Nanobody variants against Bacillus HPr

A lone tryptophan, set in a helix near the C-terminus, was the most distinctive residue of this site on the phosphocarrier protein HPr from Bacillus. Phenylalanines lay beside it, and much of the surrounding surface was acidic. Everything said here about binding, structures and outcomes alike, came from computational prediction rather than measurement.

Target: MRIEKNLIVTRKDGIYARPASEIVDGLKDYSCSVEFIFNDKKINAKSILQLMGLAVKRGAEIHVILDGEDADDALVFMQWFFK

Starting nanobody: EVQLVESGGGVVQPGRSLRLSCAASGFVSKLPAMHWVRQAPGKGLEWIGYILLPSYTGYNPSLKSLVTISRDDSTNTLYLQMNSLRAEDTAIYYCAKALPNGDPDLSSLNFGYWGKGTLVTVSS

Predicted structure:
């Protein structure tokens, strides 16, 4: 199952140290692959170093690609993370 | 198939506390975003809050001071702690799992999987 979605980063800190660690902690136990695309960079959202290197600020739009059996559950996590 | 079973409801006096449980099974890997919702007699659904991670929750602003949501991923169990209960907190309480969609929509409470509910009656 492959899902692609645009999400708005609503966290006041963007995707820096604490939000990045929370994303990795939330995604690590899903079997699907999760990639974020921002400013023509595609990164593994399960990697804290790659997430922080993306330097996404509050209000930015990211493209999320999820692929695997539990992609729908991982998407629900991301949607509510950025609620 | 995902199954959600609430428990811990009953009759409780005003001012007391109560902890509800939601046992979850049938998911692929781990529980995603999970929610608590309630329905008072003759009323519509009221969203209570959600939990993403043990330390990551969000609450209905009108209930925020009265409730705490927690989860134990080793047992796949959600909890709703309610304090200083009032007669108006009498309701059927549900745990729910959201469906993936374009945007989260709290106003419609469109969740794909619901428990059977557990009744809480606050009565002197």
């Amino acid at each position: 199952m492959r899902i692609e979605k645009n999400l708005i980063v609503t966290r006041k800190d963007g995707i820096y140290a604490r939000p990045a660690s929370e994303i990795v902690d939330g995604l690590k136990d899903y079997s699907c692959s999760v990639e974020f695309i921002f400013n023509d960079k595609k990164i593994n959202a399960k990697s804290i170093l790659q997430l922080m290197g993306l330097a996404v600020k509050r209000g930015a739009e990211i493209h999320v690609i999820l692929d695997g059996e539990d992609a729908d559950d991982a998407l629900v996590f991301m949607q509510w993370f950025f609620k | 198939e995902v199954q959600l079973v609430e428990s811990g409801g009953g009759v409780v006096q005003p001012g007391r506390s109560l902890r509800l449980s939601c046992a979850a099974s049938g998911f692929v890997s781990k529980l995603p975003a999970m929610h608590w919702v309630r329905q008072a007699p003759g009323k519509g659904l009221e969203w209570i809050g959600y939990i993403l991670l043990p330390s990551y929750t969000g609450y209905n602003p009108s209930l925020k001071s009265l409730v705490t949501i927690s989860r134990d991923d080793s047992t796949n169990t959600l909890y709703l702690q309610m304090n200083s209960l009032r007669a108006e907190d009498t309701a059927i309480y549900y745990c729910a799992k959201a469906l993936p969609n374009g945007d989260p929509d709290l106003s419609s409470l469109n969740f794909g999987y619901w428990g059977k509910g557990t009744l809480v009656t606050v009565s002197s």

Residues are numbered sequentially along each chain, not by an antibody scheme. Each variant was compared with its parent, the best design up to that point.

1. S29F, in CDR1, ranked lower than the starting design. The serine had rested against target Y30 and hydrogen-bonded to target D70. The variant could not be placed reliably on HPr, but phenylalanine has no hydroxyl to make that bond and may have been too bulky for the space.

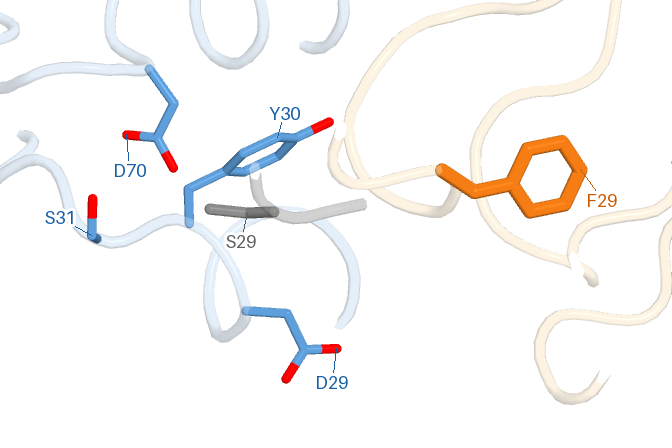
S29F laid onto the parent's pose near target D29, Y30, S31 and D70, with the old side chain gray, the new one orange and target residues blue. The close-ups each come from a single predicted structure, whose polar contacts are dashed; the text goes by what most predictions agree on, which may be fewer bonds.

2. L106F, in CDR3, was predicted to be tolerated, with no gain. Leucine had lain against target W80, whereas phenylalanine met target K83 instead. One contact apparently substituted for the other, and the parent was kept.

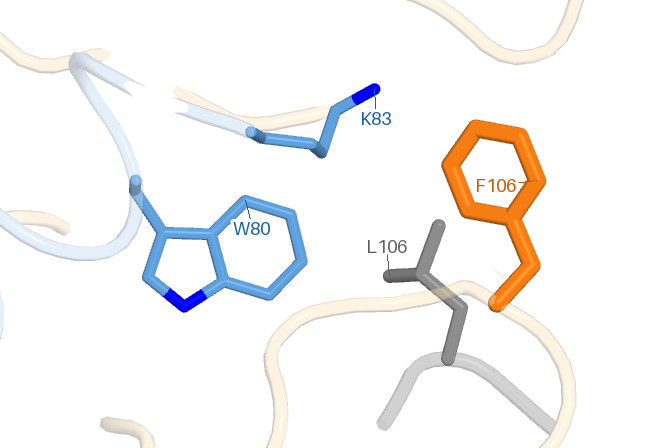
L106F with target W80 and K83.

3. V28I, in CDR1, scored about level with the parent. Both side chains leaned on target E69 and D70, so the extra methylene found no new partner on this acidic loop. Valine stayed.

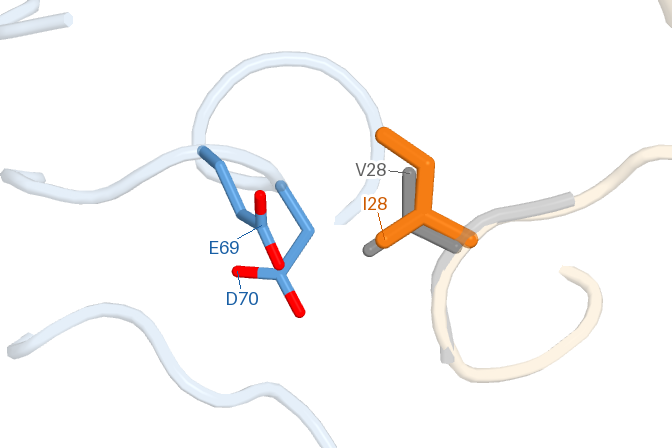
V28I beside target E69 and D70.

4. A33I, in CDR1, was computed to be neutral and was not carried forward. Isoleucine touched target W80 as alanine had. Binder L109 also reached that tryptophan, while binder Y56 no longer lay against target R11. There seemed to be room for a larger side chain, but no net reward for it.

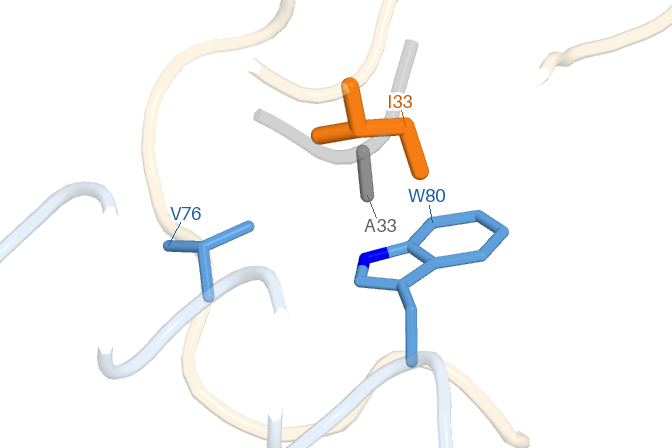
A33I with target V76 and W80.

5. L52F, in CDR2, was predicted to weaken binding. Leucine had nestled against the aromatic patch of target F77, W80 and F81. Another ring might seem a natural partner, but the variant gave no dependable model of the complex. A larger, flatter side chain probably fitted the patch less well.

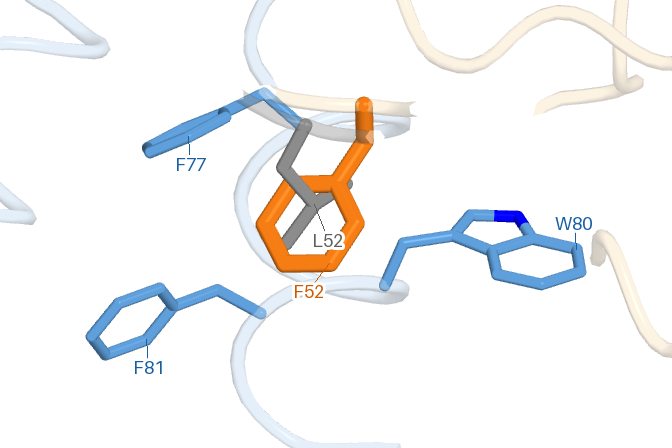
L52F with target F77, W80 and F81.

6. K97D, at the base of CDR3, was computed to be unfavorable. Lysine had formed a salt bridge with target D73. The variant's position on the target was uncertain, but reversing the charge would remove that pairing and presumably set two carboxylates against each other.

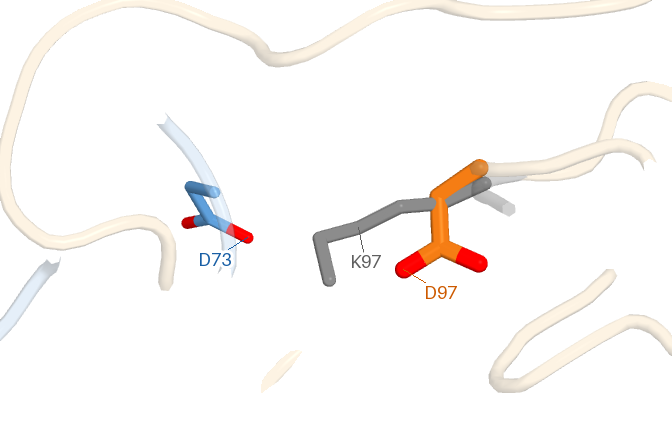
K97D laid onto the parent's pose, with target D73.

7. P100L, in CDR3, ranked about the same as the parent. Leucine kept proline's contacts with target D72 and V76 and extended to target L75. Elsewhere, binder S29 and Y56 lost their packing against target Y30 and R11, respectively, and binder K30 lost its hydrogen bond to the backbone of target D25. The local gain may have been cancelled by these losses, and proline was retained.

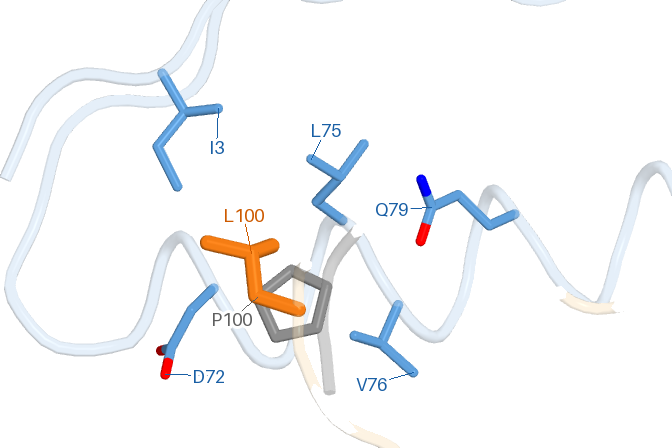
P100L among target I3, D72, L75, V76 and Q79.

8. S29D scored below the parent, and no trustworthy arrangement of the complex emerged. Serine could donate a hydrogen bond to target D70, whereas a charged aspartate could not and would probably be repelled. Together with S29F, this suggested a preference for a small, neutral donor here.

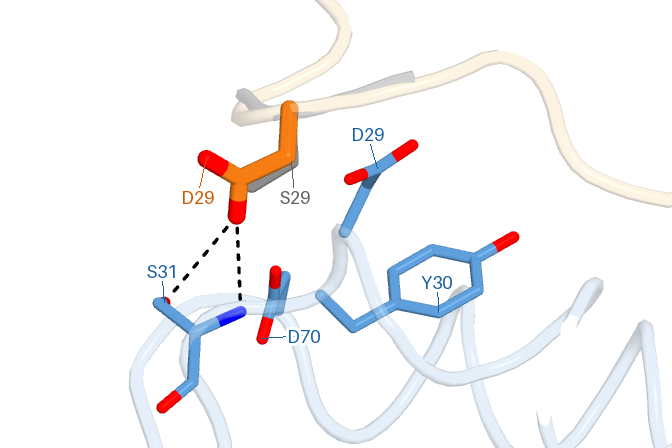
Binder mutation S29D near target D29, Y30, S31 and D70.

9. L106P ranked far higher and became the new parent. Proline sat against target W80 just as leucine had, and binder Y56 lost its packing on target R11, so the contacts did not explain so large a gain. Proline restricts the backbone and may have held CDR3 in a shape suited to the tryptophan, something neither leucine nor phenylalanine would enforce.

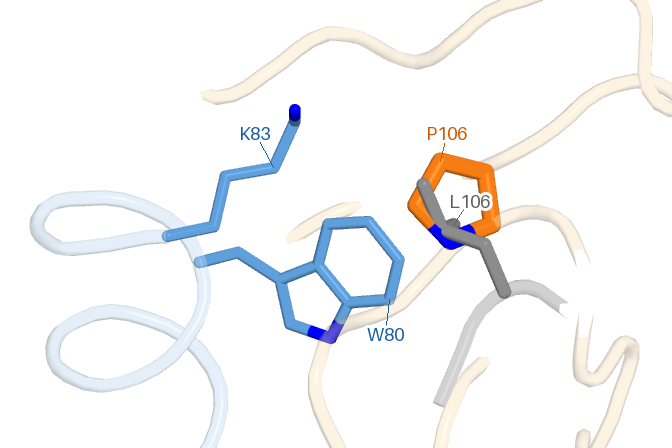
L106P with target W80 and K83.

10. D105Y, next door in CDR3, was predicted to be damaging. Aspartate had only grazed target W80, and tyrosine found no consistent partner. The losses appeared in CDR1: binder S29 no longer rested on target Y30, binder L31 lost its backbone hydrogen bond to that residue, and binder K30 lost a salt bridge to target D29. The mutation may have altered how the whole nanobody sat.

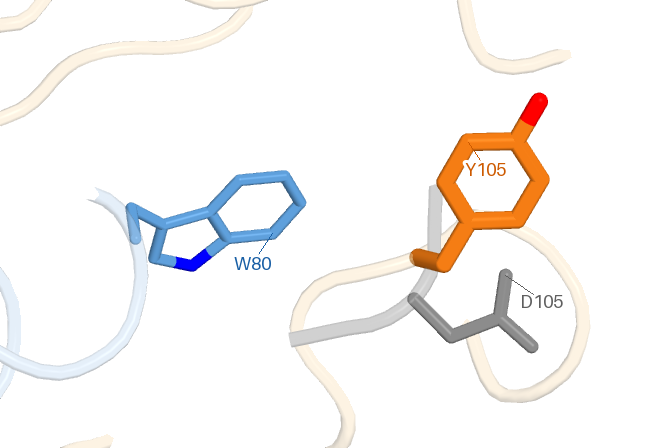
D105Y with target W80.

11. L52T scored far below the parent, with no reliable docking arrangement. Threonine is shorter and more polar than leucine and probably could not cover target F77, W80 and F81. Since phenylalanine had also ranked lower, the position appeared to need leucine's shape as well as its hydrophobicity.

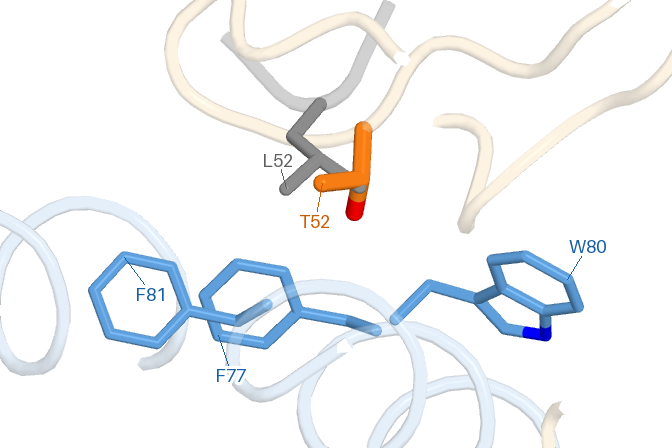
L52T with target F77, W80 and F81.

12. A98L, in CDR3, was computed to be unfavorable. Either side chain touched target W80, but the surrounding contacts shifted. Binder S29 gained a hydrogen bond to the backbone of target S31, binder N101 made a backbone hydrogen bond to target Q79, and binder L109 reached the tryptophan. In exchange, binder K30, L31 and P32 lost, respectively, the salt bridge to target D29, the backbone hydrogen bond to target Y30 and the packing on target V76. Extra bulk perhaps nudged CDR1 out of its preferred position.

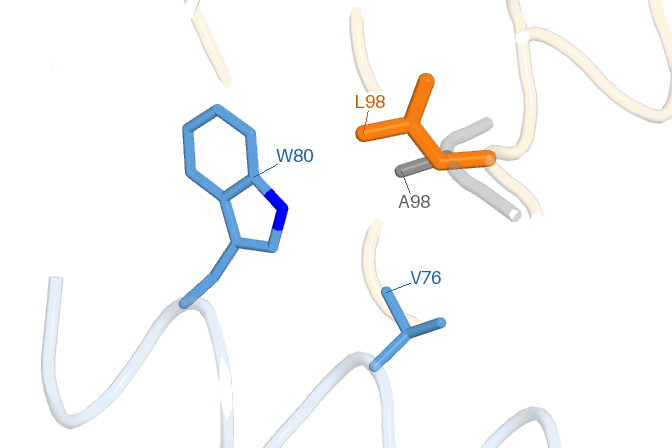
A98L with target V76 and W80.

13. Y56S, in CDR2, was predicted to weaken binding. Tyrosine had lain across target E22 and F81, while serine made no lasting contact with HPr. The short side chain most likely left this edge of the aromatic patch uncovered.

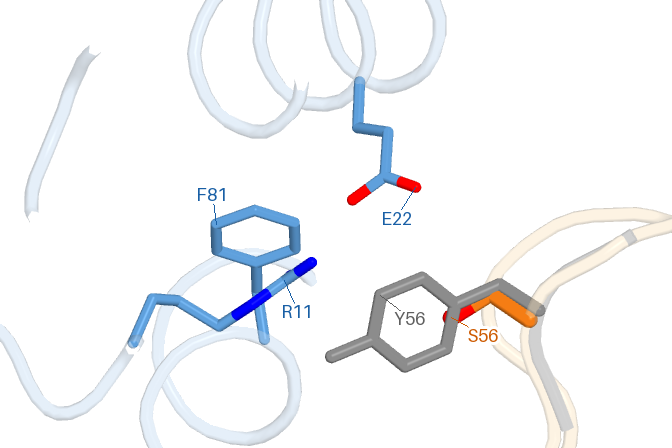
Y56S with target R11, E22 and F81.

14. G102D, in CDR3, was predicted to strengthen binding and was carried forward. Glycine had merely brushed target Q79. Aspartate hydrogen-bonded to it and formed a salt bridge with target K5, on a strand, while binder N101 gained a backbone hydrogen bond to target Q79. Although much of the site was acidic, a carboxylate evidently suited this corner, where a lysine and an amide could receive it.

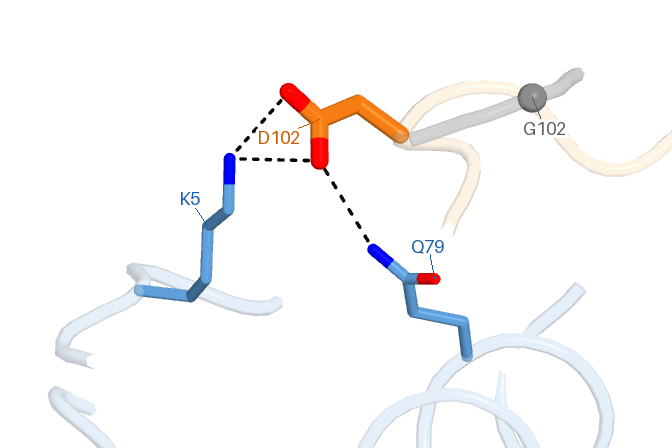
G102D with target K5 and Q79, the old binder laid onto the new pose.

15. H35N, at the end of CDR1, was predicted to be advantageous and joined the parent. Histidine and asparagine both contacted target W80, so the contacts offered no explanation. The smaller amide may simply have fitted more comfortably beside the indole ring.

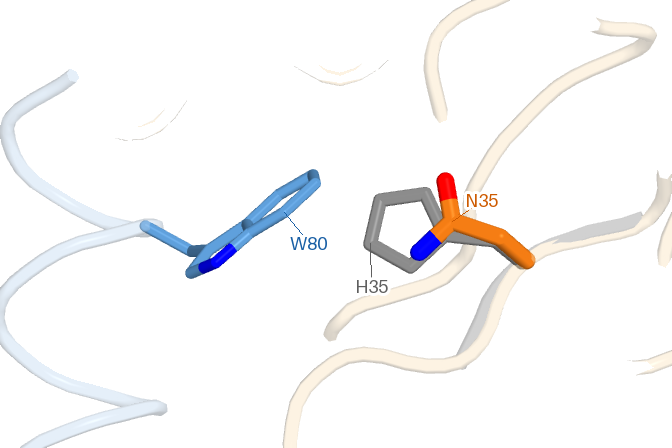
H35N with target W80.

16. K97R ranked far lower than the parent and was discarded. Arginine preserved the salt bridge with target D73, which left the drop unexplained by the contacts. Its broader guanidinium group may have been hard to accommodate at the base of CDR3. Read alongside K97D, this suggested that lysine's slim shape mattered as well as its charge.

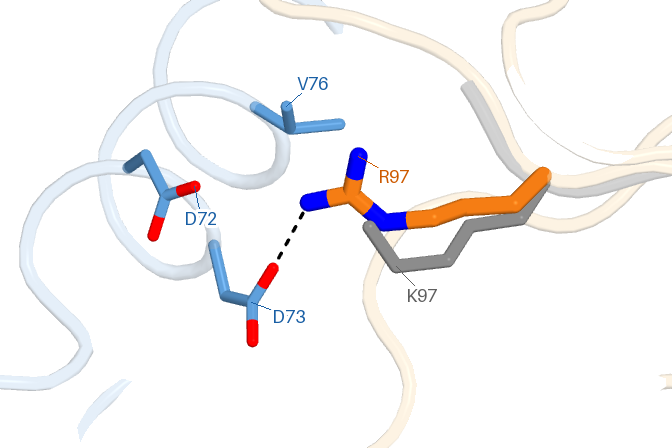
K97R with target D72, D73 and V76.

The best design carried H35N+G102D+L106P. It ranked far higher than the start, and its interface was predicted with confidence.

Final nanobody: EVQLVESGGGVVQPGRSLRLSCAASGFVSKLPAMNWVRQAPGKGLEWIGYILLPSYTGYNPSLKSLVTISRDDSTNTLYLQMNSLRAEDTAIYYCAKALPNDDPDPSSLNFGYWGKGTLVTVSS

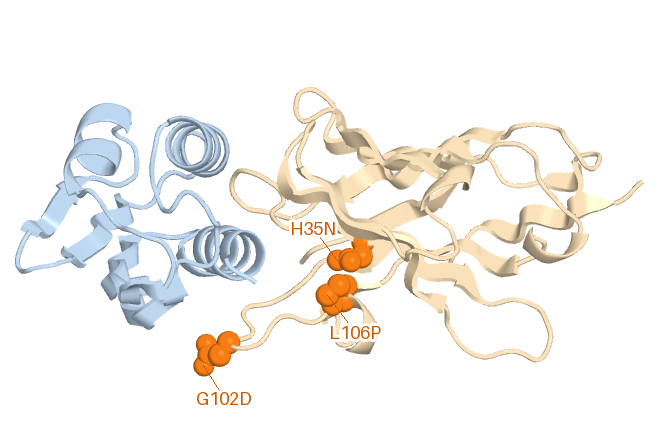
The whole final complex, with HPr pale blue, the nanobody pale orange and the side chains changed by H35N+G102D+L106P as orange spheres.

The predictions favored a binder that enclosed target W80, here with A33, N35, Y50, L52, A98, P104, P106 and F111. Proline at binder position 106 gave the largest gain, and asparagine was preferred to histidine at 35. Added bulk around the tryptophan was neutral at 33 and 106 and unfavorable at 52 and 98. The adjoining aromatic surface was best served by leucine at 52 and tyrosine at 56, and small polar replacements were costly at both.

Around that core, the predictions favored closely matched polar partners: binder S29 for target D70, binder K97 for target D73, and binder D102 for target K5 and Q79. Binder K30 also paired with target D29, though it was never varied. The changes to avoid were a bulky or acidic residue at binder position 29, tyrosine at 105, and either charge reversal or the seemingly conservative arginine at 97.